# Reshaping a nanobody against a ferredoxin domain

The target is a (2Fe-2S) ferredoxin domain-containing protein from Galactobacillus timonensis.

Target sequence: MINVEICIGSACYVKGSSRIVEIMKEMVADHHWEDRVSLKGAFCMKACQAGMGLGVRVNGELLDGVTLENARSLVEAKVQELMV

Starting nanobody, numbered sequentially along its chain: EVQLVESGGGVVQPGGSLRLSCAASGFTSDISIMYWYRQAAGIERELIASIDDLGNPAYVKSVKGRFTISRDNSENTMYLQMNSLRAEDTGLYYCAKIEFDDSDQIDLLRPNYIYWGQGTLVTVSS

Computed backbone of the complex, before any changes:
Amino acid sequence: MINVEICIGSACYVKGSSRIVEIMKEMVADHHWEDRVSLKGAFCMKACQAGMGLGVRVNGELLDGVTLENARSLVEAKVQELMV
Amino acid sequence: EVQLVESGGGVVQPGGSLRLSCAASGFTSDISIMYWYRQAAGIERELIASIDDLGNPAYVKSVKGRFTISRDNSENTMYLQMNSLRAEDTGLYYCAKIEFDDSDQIDLLRPNYIYWGQGTLVTVSS
């Protein structure tokens, strides 16, 4: 089980993580990964405070530079790497 | 069991003010985030403000400086103070709440991970 966590704290949500949630749900559905990927919202990841983009973790690793435009490709690549 | 009830909507002139309330009941978790959304006719529902259980607010640019979100945990109620109202603020205002599990997380793949109220109508007429 691969864990994908999205920061849904009040600041992150307004900055765009609400859209990231929808993007990640589409990603899971398109690949039929419901039994392989756990998609969780989490309270705070400090990514917004550190200027590292939107808060997204994959198996505990905070991804750097996540934006609305790159979130799907970054997370897809990381999940596929971990599945091999 | 879980209910969100909005109130305080009405008709107001441009430049006026309204205070919306969202009363929450039936919740069992200590940790949650609450939101205000609005929906104008023919437009998709949009997020406008959020507040966590510690009272930390955040706003989208279109309402910054005019709207204030606040929360009274002793009454399980969230508020939206709307000042300097404009015609484009007209719409149906919804509160929403995400409630976290025992691990301070929420399963986003569940179809009902977020709770919605029924909405309260705000009309800003010129």

All structures here, and all verdicts on whether binding rises, falls or holds steady, are computed rather than measured.

## CDR2 and its neighbours across the interface

Does the D52F mutant hold onto the target as well as the starting design?

Yes, about as well, by prediction. The binder's D52, in CDR2, rests against the target's loop residue F43, and phenylalanine does the same. Pairing two aromatic rings brings no evident benefit here, so the starting design is kept.

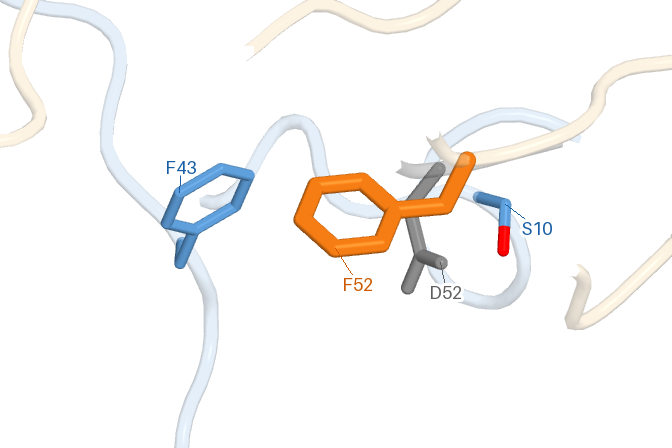
D52F near the target's S10 and F43, with the old side chain in gray, the new one in orange and target residues in blue. Only one of the repeated predictions is pictured each time, with dashes for its possible hydrogen bonds; the description keeps to bonds found in a majority of the models.

Does D107Y gain or lose affinity against the best design so far?

It loses predicted affinity and is set aside. The binder's D107, in CDR3, only grazes the target's strand residues L39 and K40. The mutant cannot be placed reliably on the target, and those faint original contacts do not explain the loss.

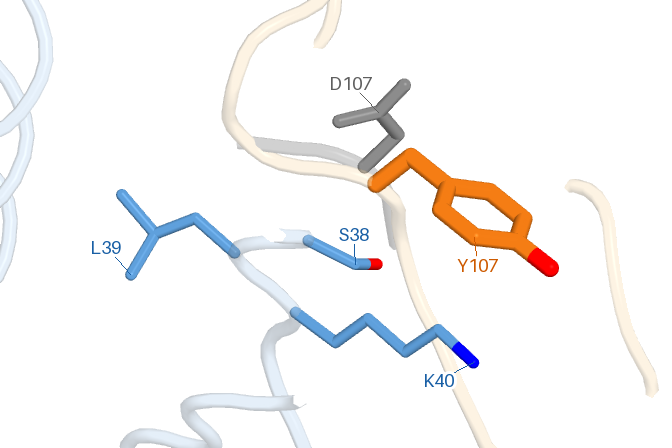
D107Y beside the target's S38, L39 and K40.

Is Y35R+D52Y an upgrade or a downgrade for binding?

A predicted downgrade, so neither swap stays. The binder's Y35, in CDR1, lies against the target's helix residue Y13, while D52 meets the target's F43. The mutant has no dependable modelled position. Arginine may be a poor substitute for an aromatic ring next to Y13, but its effect cannot be separated from that of D52Y.

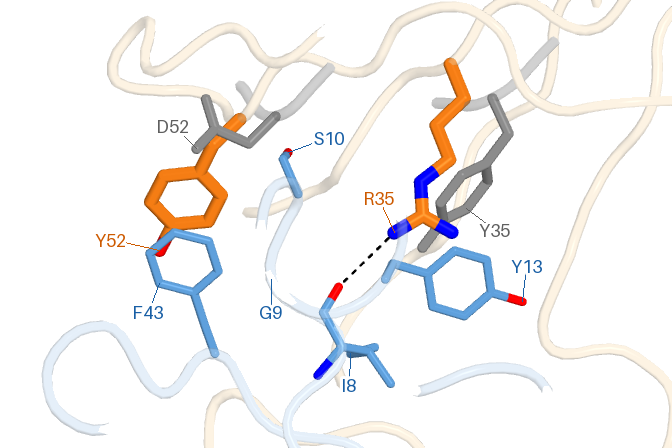
Y35R+D52Y with the target's S10, Y13 and F43.

## CDR3 along the target's strands

Does Q105L+D107W help, hurt or make no difference?

It hurts predicted binding and is dropped. The binder's Q105 hydrogen-bonds to the target's E5 and leans on K40, while D107 skims the target's L39 and K40. The new contacts are uncertain. Leucine cannot make the bond to E5, but the earlier D107Y result suggests that a bulky ring at 107 could be enough to do harm.

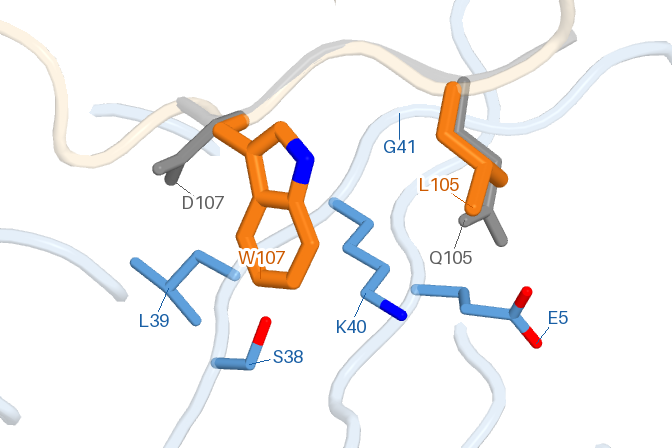
Q105L+D107W near the target's E5, L39 and K40.

Does D53N+L108T still hold on as well as the best design so far?

No, it is predicted to hold on far less well. The binder's D53, in CDR2, merely brushes the target's F43. Its L108, however, nestles among the target's I6, V21, L39, K40 and G41 and shares a backbone hydrogen bond with L39. No trustworthy arrangement emerges for the mutant. The likelier cause is that short, polar threonine fills this largely nonpolar site poorly, though neither swap is tested alone.

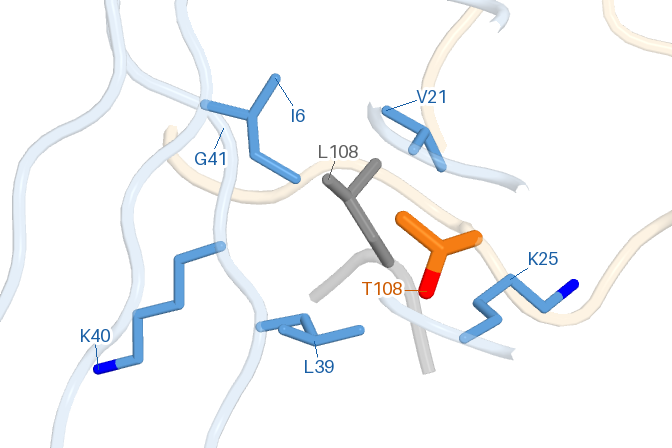
L108T among the target's I6, V21, L39, K40 and G41.

Is affinity gained or lost with Q105N+L108Y?

Much of the computed affinity is lost, and the mutant's placement is unresolved. Asparagine is one carbon shorter than the binder's Q105 and may fall short of the target's E5. Tyrosine may be too large for the space that leucine fills between the target's I6, V21 and L39. Either swap could contribute.

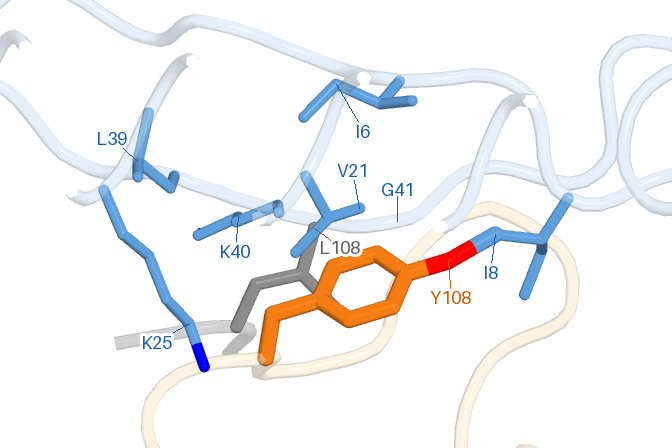
L108Y with the target's I6, I8, V21 and L39.

## Contacts around the target's helices and strands

Is Y59K a step up or a step down?

Neither; predicted binding moves sideways, and the swap is not kept. The binder's Y59, in CDR2, hardly reaches the target's helix residue V14, and lysine is just as peripheral. That probably explains why a charged chain can replace a ring with so little effect.

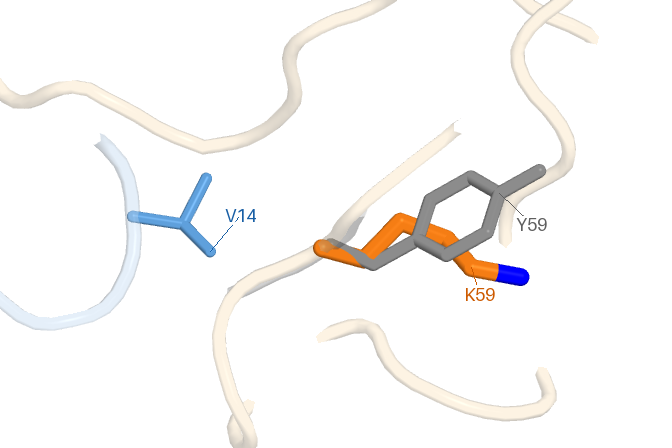
Y59K beside the target's V14.

How does L108H rate: helpful, harmful or neutral?

Very harmful to modelled binding. This lone swap shows that the binder's position 108 matters in its own right. Leucine sits snugly against the target's I6, V21 and L39, whereas the histidine mutant has no reliable bound structure. A flat, polar ring presumably suits those greasy side chains badly.

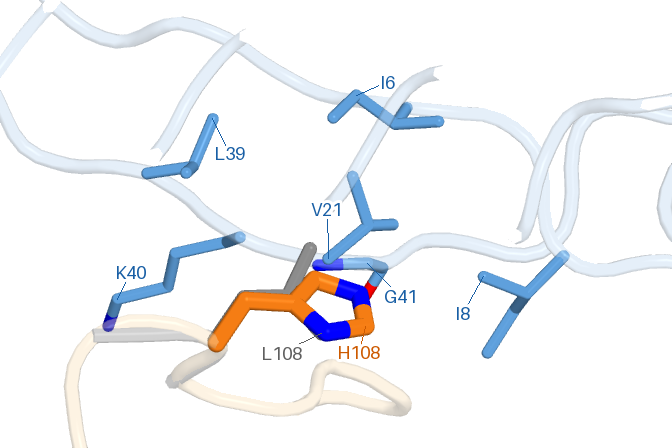
L108H among the target's I6, I8, V21 and L39.

Does L108E keep the same grip on the target?

No, its predicted grip is far weaker, and its contacts cannot be assigned. Glutamate in leucine's place would have to shed water to sit against the target's I6, V21 and L39. Burying a charge is costly, and the target's nearby K40 apparently does not compensate.

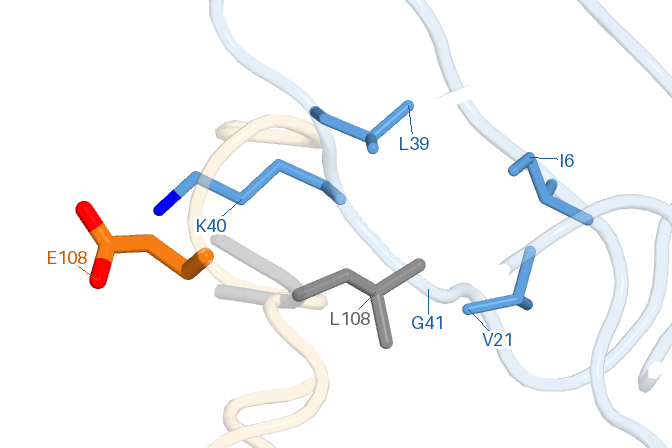
L108E, laid onto the earlier design's pose, with the target's I6, V21, L39 and K40.

Does Q105T+Y113M gain or lose affinity?

It is expected to lose affinity, leaving the starting design as the best design so far. In CDR3, Q105 hydrogen-bonds to the target's E5, and Y113 to the target's helix residue E22. Threonine has less reach than glutamine, and methionine lacks tyrosine's hydroxyl. Both bonds may therefore suffer, but the mutant's structure is too uncertain to tell.

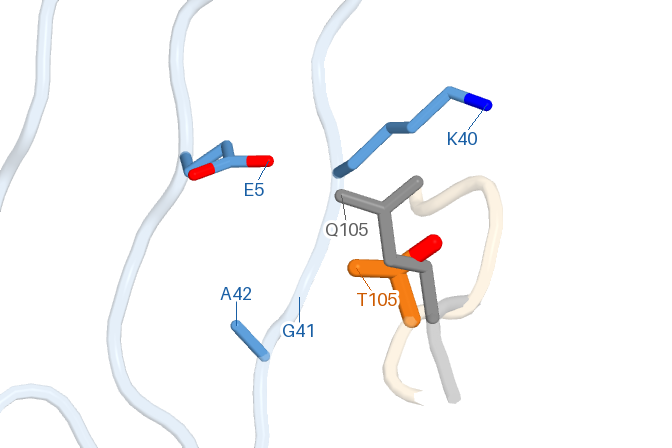
Q105T near the target's E5, K40, G41 and A42.

For binding, is I106V an upgrade or a downgrade?

A predicted upgrade, and this mutant becomes the best design so far. The binder's I106, in CDR3, lies against the target's G41, and their backbones share a hydrogen bond. Valine keeps both interactions. It has the same strand-friendly branching with one carbon fewer and may fit more easily, but the contacts themselves do not explain the gain.

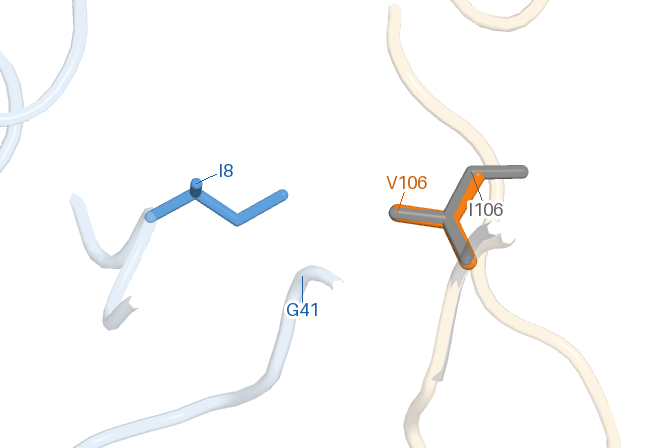
I106V beside the target's I8 and G41.

## CDR1 and CDR2 around the target's S10

Does I33V+D52N help, hurt or leave binding alone?

It is neutral in the prediction and is not carried forward. In the best design so far, CDR1's I33 touches the target's G9 and F43, and the binder's D52 now just grazes the target's S10. After the swaps, both positions contact S10 and F43, and the binder's S50 gains hydrogen bonds to S10. Extra contacts need not mean a better design.

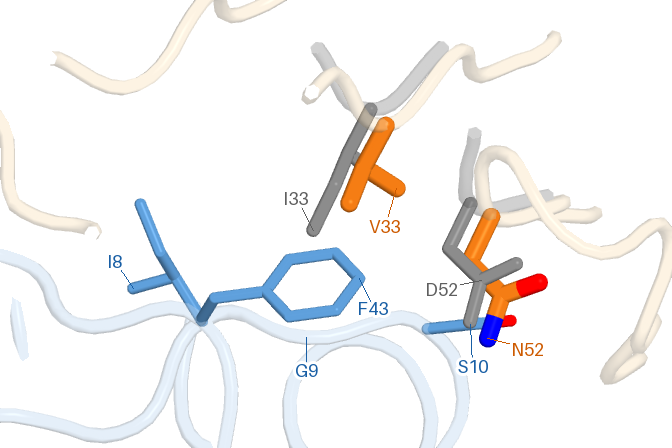
I33V+D52N with the target's G9, S10 and F43.

Does D52G hold on as well as before?

Yes, about as well in the model, so the best design so far stands. Aspartate and glycine both make only glancing contact with the target's S10. Together with D52F, this suggests that the binder's side chain at 52 contributes little.

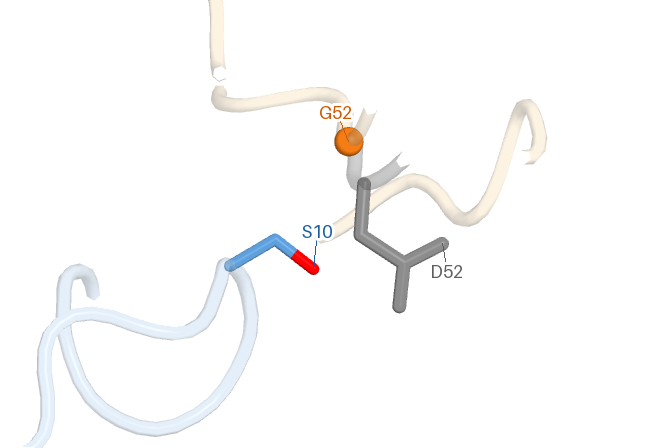
D52G beside the target's S10.

Does affinity rise or fall with I33L+S50V?

Neither; predicted affinity is conserved, and the swaps are left behind. At binder position 33, leucine keeps the target's F43 and exchanges G9 for I8. In CDR2, valine gives up S50's hydrogen bond to the backbone of the target's S10, but still touches that residue and also reaches Y13. The added packing may offset the lost bond.

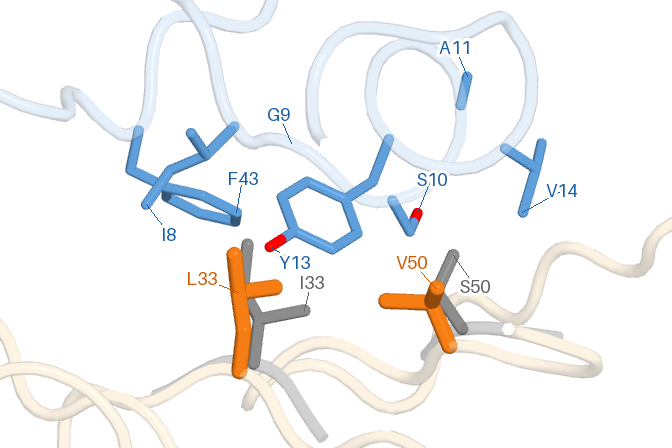
I33L+S50V with the target's I8, S10, Y13 and F43.

## From the target's L39 to F43 and Y13

Is L108D+L109I an upgrade or a downgrade?

A large predicted downgrade, with no credible placement on the target. Before the swaps, the binder's L108 fills its nonpolar site, and L109 rests on the target's V28 and L39. Isoleucine is a mild change, whereas aspartate is short and charged. Given the L108E result, L108D is the likelier cause, although L109I may add to the loss.

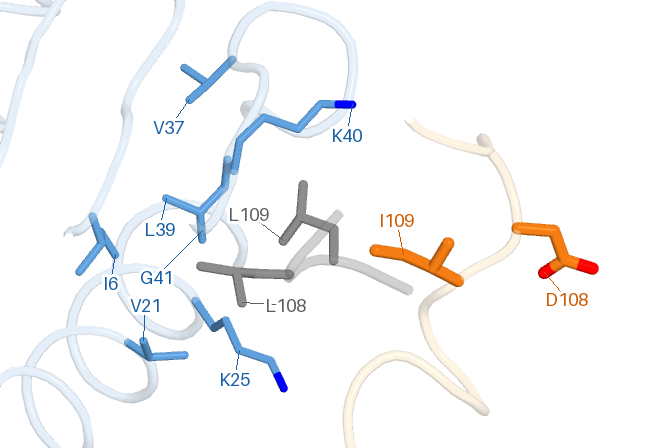
L108D+L109I, laid onto the earlier design's pose, near the target's I6, V21, V37 and L39.

How does D53S+Q105L rate: does it help, hurt or do neither?

It helps predicted binding, and both swaps join I106V in the best design so far. Binder position 53 stays at the fringe of the target's F43. Leucine at 105 gives up the hydrogen bond to the target's E5, keeps K40 and adds A42. Elsewhere, the binder's L54 meets F43, while its L108 loses touch with the target's I6.

Nonpolar packing against alanine and the stem of lysine may be worth more than the lost bond, though the credit belongs to the pair. The result also points to D107W as the likelier problem in Q105L+D107W.

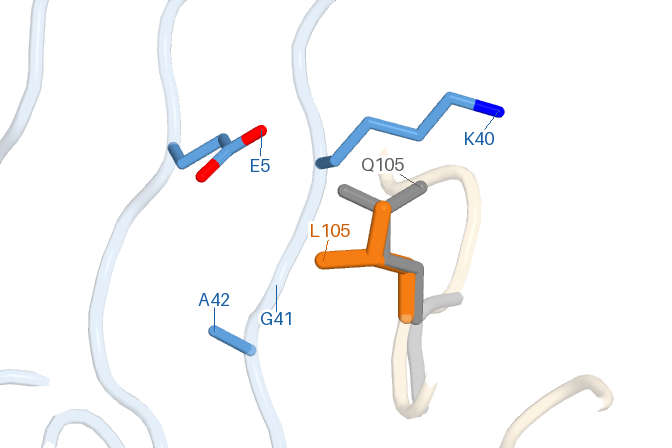
Q105L with the target's E5, K40, G41 and A42.

Does I31R+Y35I still hold onto the target as well?

Yes, and it is predicted to hold on better, so both CDR1 swaps are carried forward. Arginine at 31 lies against the target's F43, as isoleucine did, and isoleucine at 35 keeps the contact with the target's Y13.

The larger change is nearby. The binder's I33 leaves the target's G9 and F43 for Y13, its I98 also meets that ring, and its framework residue Y37 hydrogen-bonds to it. A smaller residue at 35 may let Y13 settle among these neighbours, but neither swap is tested alone.

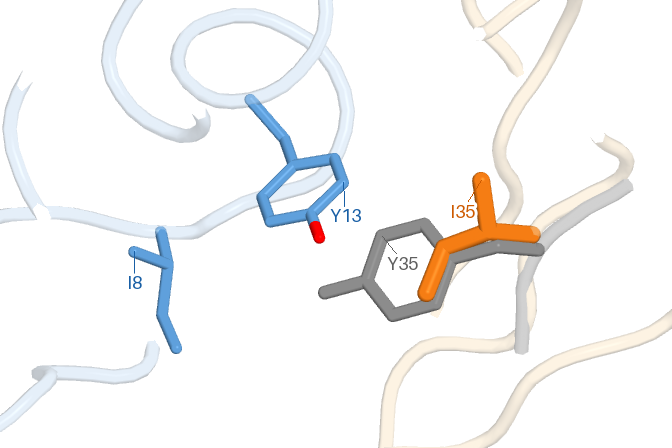
Y35I beside the target's I8 and Y13.

Does I35Y+D104G gain or lose affinity?

It loses computed affinity and is not kept. The restored tyrosine touches the target's Y13 and hydrogen-bonds to the backbone of I8. However, the binder's I33 and I98 both lose Y13, with I33 returning to the target's G9 and F43.

In CDR3, glycine keeps D104's backbone bond to F43 but no longer packs against it, and the binder's Y113 loses contact with the target's K25. Poorer packing around Y13, a more flexible CDR3, or both could be responsible.

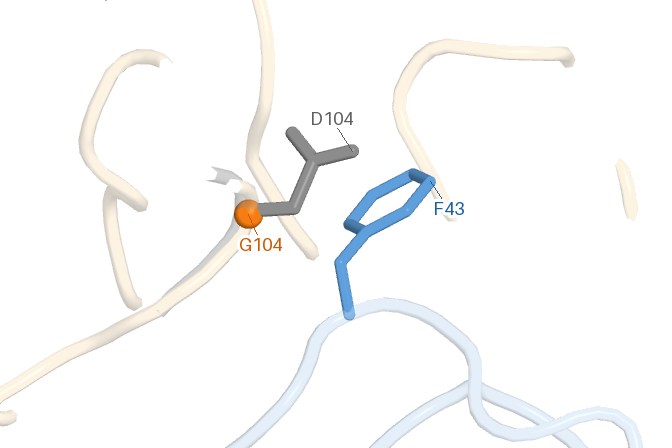
D104G beside the target's F43.

Is I98F+L105W a step up or a step down?

A large step down in predicted binding, so both CDR3 swaps are discarded. Phenylalanine at 98 touches the target's I8 and Y13, just as isoleucine does. Tryptophan at 105 keeps the target's K40 but loses A42, and the binder's L54 and D104 stop packing against the target's F43. The larger rings may push the surfaces out of register, though the share of each is unknown.

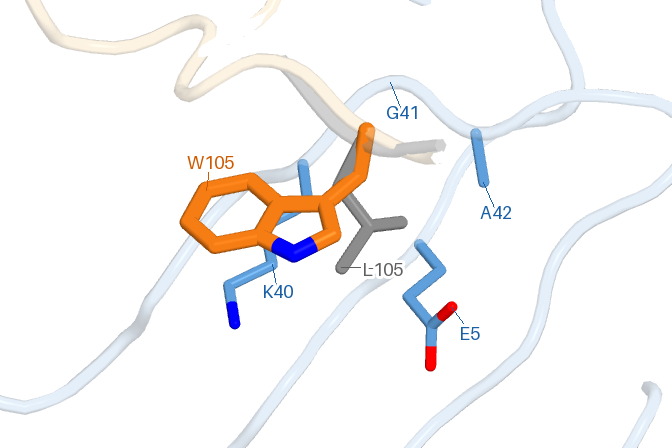
L105W near the target's E5, K40, G41 and A42.

## The whole interface

The best design overall carries I31R+Y35I+D53S+Q105L+I106V. It is predicted to bind far better than the starting design, and its interface is modelled with confidence.

Final sequence: EVQLVESGGGVVQPGGSLRLSCAASGFTSDRSIMIWYRQAAGIERELIASIDSLGNPAYVKSVKGRFTISRDNSENTMYLQMNSLRAEDTGLYYCAKIEFDDSDLVDLLRPNYIYWGQGTLVTVSS

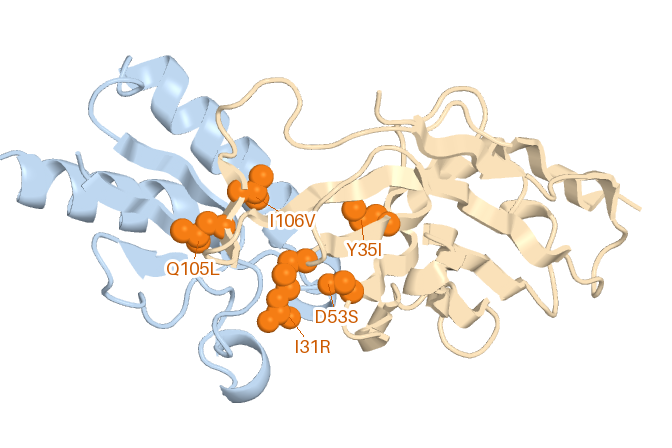
The whole final complex, with the target in pale blue, the binder in pale orange and the side chains that differ from the start as orange spheres.

What does this target want from a binder?

The predictions favor a CDR3 that runs along the target's L39 to F43, with backbone hydrogen bonds from binder positions 104, 106 and 108 to the target's F43, G41 and L39. Leucine at 108 is the clearest requirement, since every mutant that replaces it fares far worse. Around it, the favored side chains are nonpolar and modest in size: valine at 106 and, tested alongside D53S, leucine at 105. The best design also keeps L109 against the target's V28 and L39, and Y113 bonded to the target's E22.

They also favor surrounding the target's Y13 and F43. The binder's I33, I35, L47 and I98 give Y13 an aliphatic cradle, with Y37 supplying a hydrogen bond, while the binder's R31, L54, F100 and D104 gather around F43. Binder positions 52 and 59 tolerate very different side chains without benefit, and 33 and 50 accept modest changes in the pairs tried.

The predictions argue against polar, charged or aromatic residues at binder position 108, and against large rings at 107. On the less direct evidence of paired swaps, they also discourage enlarging 98 and 105 together, placing arginine at 35, combining tyrosine at 35 with glycine at 104, and combining threonine at 105 with methionine at 113.